Antibody Fv variants against a Treponema arsenate reductase family protein

The target was an arsenate reductase family protein from Treponema: MIQIFGTTKNFDTKKAQMWFKERRIPFQFVDLKEKTMSRGEFESVVDSLARTAGSRADAVALLADKKSKDYASFAYLDDADKEEKLFENQFLLRLPVCRNGKNATTCGLEMKIWESWR

The starting Fv, with VH and VL each numbered sequentially: VH: QVQLQQSGPRLVRPSQTLSLTCAISGDSVSSSSAIWSWIRQSPSRGLEWLGRTLYDSRWIDDYAVSVKSRITVNPDTSRNQFTLQLNSVTPEDTALYYCARREPGLTESEEFKMYWGQGTLVTVSS VL: QSALTQPASVSGSPGQSITISCTGTSSDVGLMDDVSWYQQHPDKAPKVLLYEVDNRASGVSSRFSGSKSGNTASLTISGLQAEDQADYHCSSFTDSGLYVFGGGTKLTVL

The predicted pose of the binder on its target:
Amino acid sequence: MIQIFGTTKNFDTKKAQMWFKERRIPFQFVDLKEKTMSRGEFESVVDSLARTAGSRADAVALLADKKSKDYASFAYLDDADKEEKLFENQFLLRLPVCRNGKNATTCGLEMKIWESWR
Amino acid sequence: QVQLQQSGPRLVRPSQTLSLTCAISGDSVSSSSAIWSWIRQSPSRGLEWLGRTLYDSRWIDDYAVSVKSRITVNPDTSRNQFTLQLNSVTPEDTALYYCARREPGLTESEEFKMYWGQGTLVTVSS
Amino acid sequence: QSALTQPASVSGSPGQSITISCTGTSSDVGLMDDVSWYQQHPDKAPKVLLYEVDNRASGVSSRFSGSKSGNTASLTISGLQAEDQADYHCSSFTDSGLYVFGGGTKLTVL
Repeated sequence: MIQIFGTTKNFDTKKAQMWFKERRIPFQFVDLKEKTMSRGEFESVVDSLARTAGSRADAVALLADKKSKDYASFAYLDDADKEEKLFENQFLLRLPVCRNGKNATTCGLEMKIWESWR
Repeated sequence: QVQLQQSGPRLVRPSQTLSLTCAISGDSVSSSSAIWSWIRQSPSRGLEWLGRTLYDSRWIDDYAVSVKSRITVNPDTSRNQFTLQLNSVTPEDTALYYCARREPGLTESEEFKMYWGQGTLVTVSS
Repeated sequence: QSALTQPASVSGSPGQSITISCTGTSSDVGLMDDVSWYQQHPDKAPKVLLYEVDNRASGVSSRFSGSKSGNTASLTISGLQAEDQADYHCSSFTDSGLYVFGGGTKLTVL
């Protein structure tokens, strides 16, 4: 089951939902305003991205939304504090965060990767 | 420039199959950037989306619930066209039929293009 | 029956603003932000004006604007002109992944 984590007001989250619906690819939408990722879900997201990015620090860098008003204060943290800060404030994530099981995760619009998830 | 040219009969008898063709120039029917649709218009029901096909690693079809049991939209890559087949027609299927091309939901943010065929008025009558 | 409800007709005088509504269910309109608006002159194919609720198609005047609140989308035409006299249609990409149209609205410019 594909999951899309985002918010109903986030433009890229809506575009992702449209992309999967047009292709009849089933998914679960998870509204972060209603319920944030559990610690287990968040750890799985970071682990999955770290395998592709090469390290947890690089995965955390990919997950952080550089356009957020809170990015400046986040950017000064050391790596462990950055990861914890993202878990504590999941609106700092680069939305949407999409998952295809435990081992396939994207953040932002990644249509080329999603084509393989059909 | 994308252009859509329709062809097909103007009169079809009740219970027969309505078949219309939409020939495409300026694009490929298998383009991953295009959704190929059939829409009809009648005075009593206005515009009515019938169905569409989309190529993304495979052909993906969707049909309106009202016609789903009777409709097929068929792409033909060798002729660069797509067809509408509507089975078991009744006089209520009398309408002006359009084929159309539109972009998928994820597009360049400032650009939305939709192209229409010229329309084919089909009368279903005995 | 059309899935989306539009007024059958609206009218306005040159220079006025008018608004055309398009109402459906939460599944048809409320949950998704993919409502489009089309202008159709007599004997012509429809022409897209707006997509994704409020984005103008290329070449469409800024006099045309869109909004959505709950299950109702709206098209507003400001500075009404004679050439705006036409039929106006809404459509939606629904939560179930299908497309639906409204019944259409005839705009008369008096």

All structures and outcomes here were predicted by a model, and binding was never measured.

1. The first design combined VH I35F and VH S57W. In the starting Fv, I35 in CDR-H1 lay against target E22, and S57 in CDR-H2 grazed target R118. The pair was predicted to weaken binding severely, so the start remained the parent. No reliable pose emerged, though either aromatic ring may have been too large for its site.

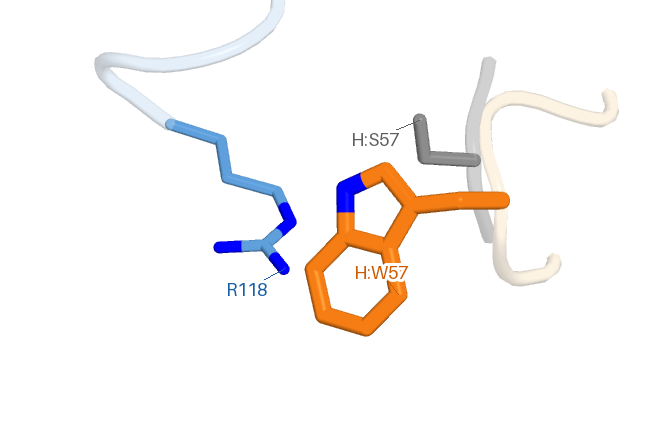
VH S57W overlaid on the parent's pose near target R118, with the old side chain gray, the new one orange and target residues blue. Dashes in these pictures mark polar contacts in a single prediction; the discussion ignores those that don't recur across predictions.

2. VL M32Q changed a methionine resting on target K21, and VL E52D shortened a glutamate that formed a salt bridge with target K15. By the model, this design was far less likely to bind, and it was dropped. The Fv could not be placed with confidence, so lost hydrophobic packing and reduced reach were only possible explanations.

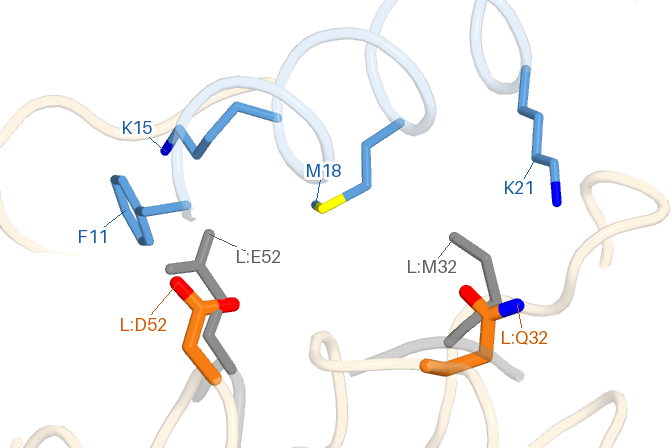
VL E52D and M32Q overlaid on the parent's pose, with target F11, K15, M18 and K21.

3. VH D61S altered a residue that only brushed target R24, while VL E52Y replaced the acid paired with target K15. Predicted binding hardly moved, and the parent stayed. S61 remained marginal, but Y52 packed against target F11 and M18 and made a backbone hydrogen bond with K14. These contacts may have offset the missing salt bridge.

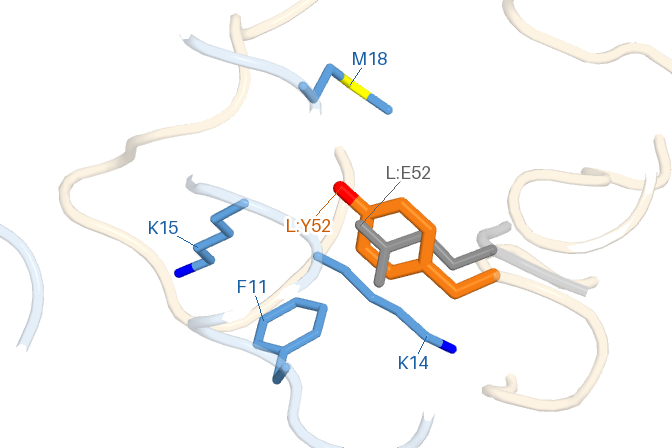
VL E52Y, with the parent overlaid on the new pose, beside target F11, K14, K15 and M18.

4. VH D61Y, at the same peripheral position, came with VH L106D in CDR-H3, where the leucine sat among target K15, W19, L109 and M111. Together they were expected to hurt badly, and neither was kept. There was no trustworthy pose to inspect, but placing a carboxylate in that largely hydrophobic patch would probably carry a heavy desolvation cost.

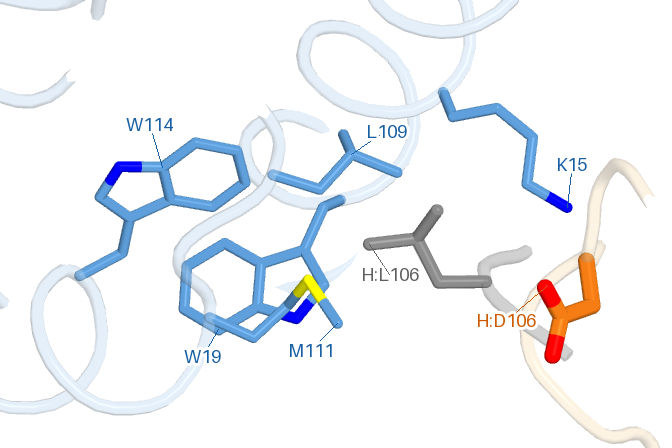
VH L106D overlaid on the parent's pose, with target K15, W19, L109, M111 and W114.

5. Next came VH D56S and VH G105P. D56 had formed a salt bridge with target R23 but lay close to the acidic E115, while G105 had a backbone hydrogen bond with target E22. The mutations were predicted to boost binding greatly, and this design became the parent. S56 hydrogen-bonded to target R23 and E115 and made a backbone hydrogen bond with R118, while P105 made one with target K15. VH S32 and L54 also engaged target R23, and VH S57 bonded to target E115, although VH L106 left target K15 and W19. Serine probably relieved charge repulsion, and proline may have stiffened CDR-H3, but their contributions could not be separated.

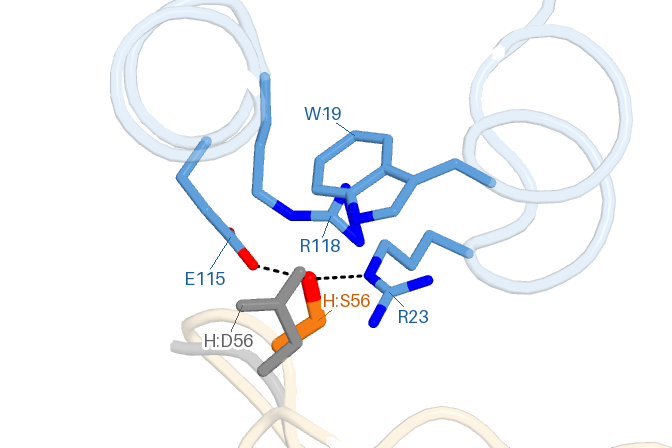
VH D56S with target W19, R23, E115 and R118.

6. VH S56R replaced the serine linking target R23 and E115, and VL E52Y again removed the partner of target K15. Affinity was expected to fall sharply, so the parent stood. R56 formed a salt bridge with target E22 but sat beside the positive R23, and VH L54 lost its packing on both. Y52 settled against target F11, K14 and M18. Since the tyrosine had been tolerated in design 3, the arginine's bulk and charge were the likelier cause.

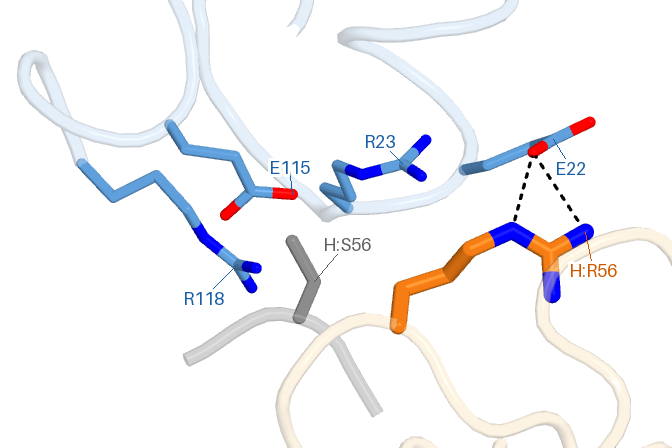
VH S56R with target E22, R23, E115 and R118.

7. Both VH L54I and VH R58K lay in CDR-H2, where L54 contacted target E22 and R23, and R58 sat near the like charge of target R118. The model saw essentially no change in binding, and neither was adopted. I54 touched only target R23, K58 made no lasting contact, and VL F93 came off target M18. Any relief of repulsion may have been cancelled by the lost packing.

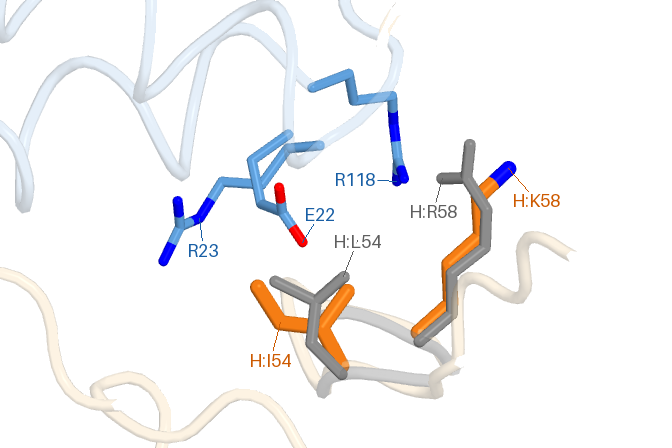
VH L54I and R58K with target E22, R23 and R118.

8. VL E52G removed the side chain paired with target K15, and VL F93R replaced a CDR-L3 ring lying across target M18, K21 and E22. This combination was predicted to diminish binding drastically and was set aside. R93 kept contact with target M18 and formed a salt bridge with E22 but lost K21, while G52 merely skimmed target F11. VH L54 and D62 also lost packing on target R23 and R24, respectively. The new ion pair apparently could not repay these losses.

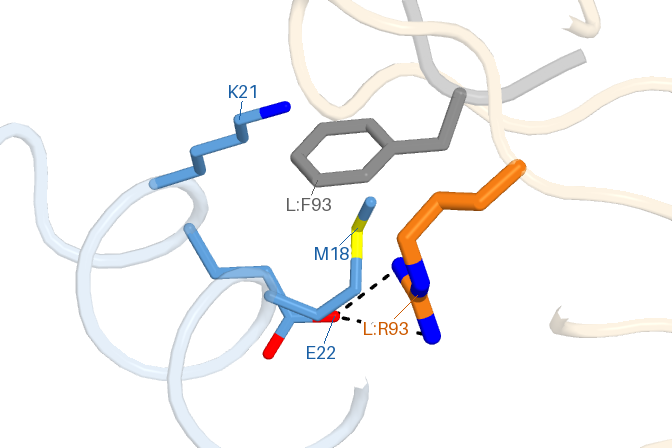
VL F93R with target M18, K21 and E22.

9. VH P105W and VL E52L changed two partners of target K15, one held by a backbone hydrogen bond and the other by a salt bridge. They were expected to reduce affinity, and the parent was retained. W105 packed on target K15 and M18 and hydrogen-bonded to E22, while L52 met target F11 and K14. However, CDR-H2 lost contacts with target E22, R23 and R24, suggesting that the added bulk had shifted the Fv.

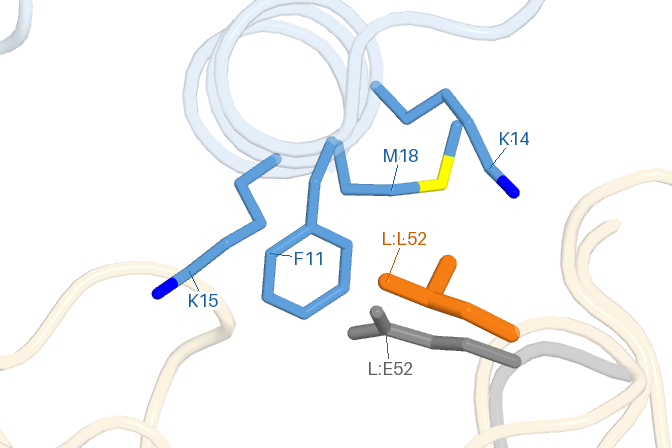
VL E52L with target F11, K14, K15 and M18.

10. VH T107I changed a threonine in glancing contact with target F11, and VL M32L changed the methionine on target K21. The result was more likely to bind, by the model, and became the parent. L32 now packed against target Q17 as well as K21, whereas I107 only grazed target F11 and L109. VH L54 lost contact with target E22. A snugger fit of leucine against the helix was plausible, though neither mutation was tested alone.

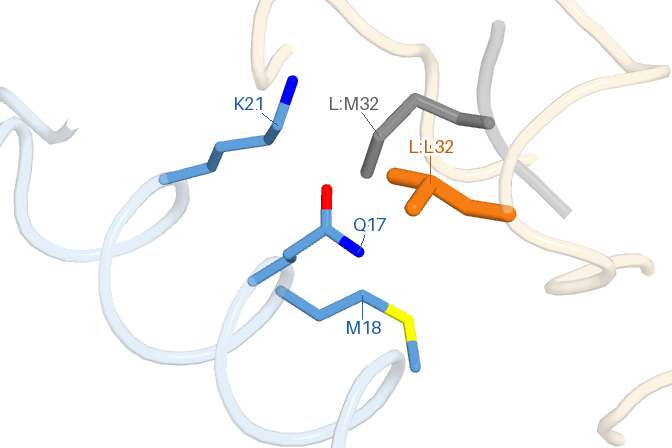
VL M32L with target Q17, M18 and K21.

11. VH F112L and VL L31F involved residues with no persistent target contact. The pair was predicted to strengthen binding, and both were carried into the next parent. F31 just reached target K21 and L112 still made no steady contact, while target E22 lost packing from VH I35 and salt bridges from VH R52 and R102. The contacts did not explain the gain.

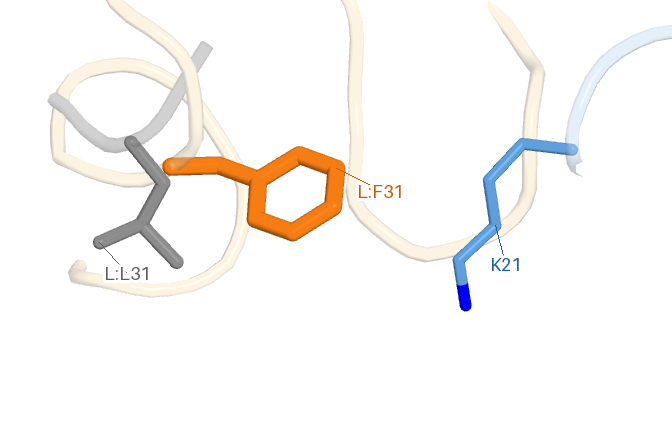
VL L31F with target K21.

12. VH I107T restored threonine where isoleucine brushed target F11, and VH E108R reversed the charge of a residue packed against the same ring. Expected affinity was about the same, leaving the parent in place. Both new residues contacted target F11 much as before, suggesting that this packing relied on the aliphatic stem at VH 108 more than on its charge.

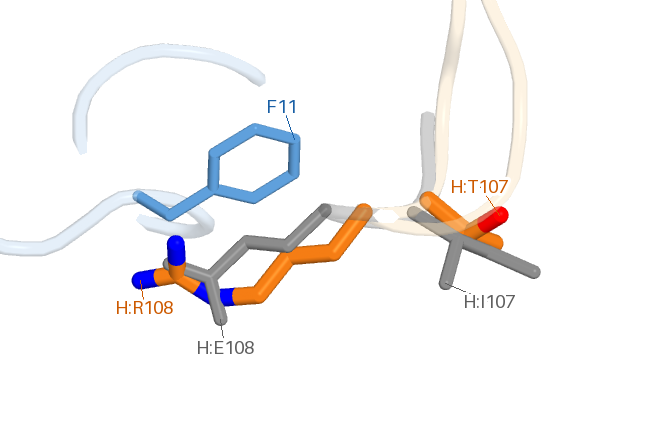
VH E108R and I107T with target F11.

13. VH I107T, at the edge of target F11, was next paired with VL D95N, where the aspartate had a backbone hydrogen bond with target K21. The design was expected neither to help nor to hurt, and it was not taken forward. N95 preserved that bond and T107 still skimmed target F11, so the acid at VL 95 appeared dispensable.

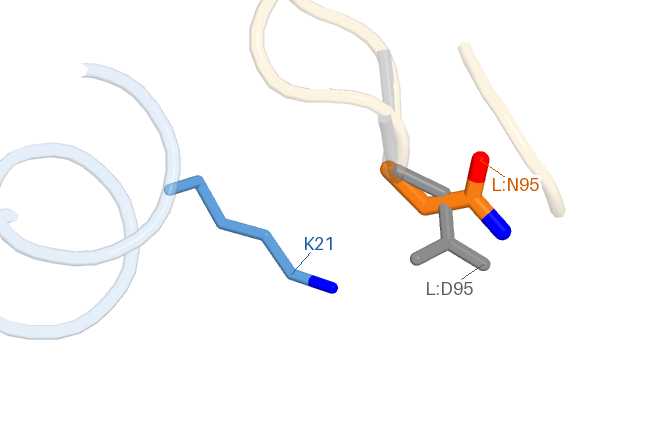
VL D95N with target K21.

14. VH S56D replaced the serine bonded to target R23 and E115, and VH P105L replaced the proline with a backbone bond to target K15. Predicted binding weakened greatly, and the parent was kept. D56 formed salt bridges with target R23 and R118, and L105 kept the backbone bond while packing on target K15. Yet VH L54 lost target R23, VH S57 traded target E115 for R118, and VL D33 lost its salt bridge with target K9. Renewed repulsion from target E115, a looser CDR-H3, or both may have been responsible.

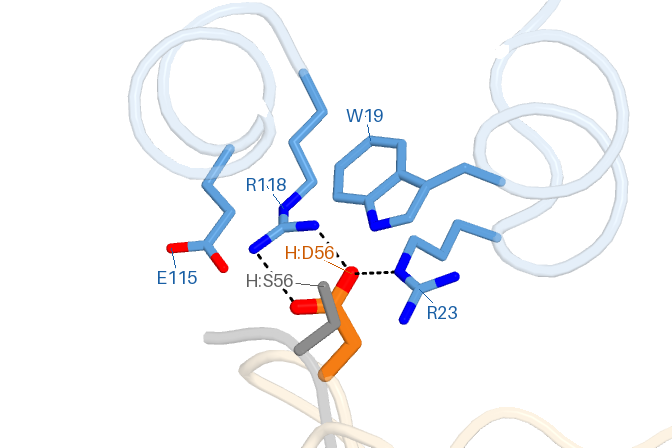
VH S56D with target W19, R23, E115 and R118.

Design 11 was the best overall and was predicted to bind far better than the start, with a confidently modelled interface. It carried VH D56S, G105P, T107I and F112L, together with VL L31F and M32L.

Its sequence was: VH: QVQLQQSGPRLVRPSQTLSLTCAISGDSVSSSSAIWSWIRQSPSRGLEWLGRTLYSSRWIDDYAVSVKSRITVNPDTSRNQFTLQLNSVTPEDTALYYCARREPPLIESEELKMYWGQGTLVTVSS VL: QSALTQPASVSGSPGQSITISCTGTSSDVGFLDDVSWYQQHPDKAPKVLLYEVDNRASGVSSRFSGSKSGNTASLTISGLQAEDQADYHCSSFTDSGLYVFGGGTKLTVL

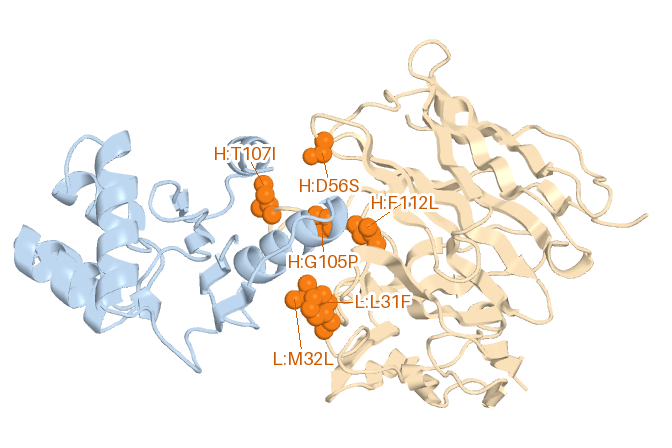
The final complex, with the target pale blue, the Fv pale orange and side chains that differ from the start as orange spheres.

The predictions favored small, neutral hydrogen-bonding residues at VH 56 and 57, facing target R23 and E115, together with proline at VH 105. Hydrophobic side chains supplied the packing: VH L54 and I60 on target R23, VH L106 on target M111, and VL L32 and F93 along the target helix around M18. Acids suited the target lysines, with VL D33 pairing with K9 and K14, and VL E52 with K15, although tyrosine was tolerated there in one design. VH 107, VH 108 and VL 95 accepted the alternatives tried.

The model disfavored designs with a charge at VH 56, VH 106 or VL 93, large aromatics at VH 35, 57 or 105, or glutamine at VL 32, though each was seen only alongside another mutation. Extra salt bridges did not ensure better predicted binding when neighboring packing and hydrogen bonds were lost.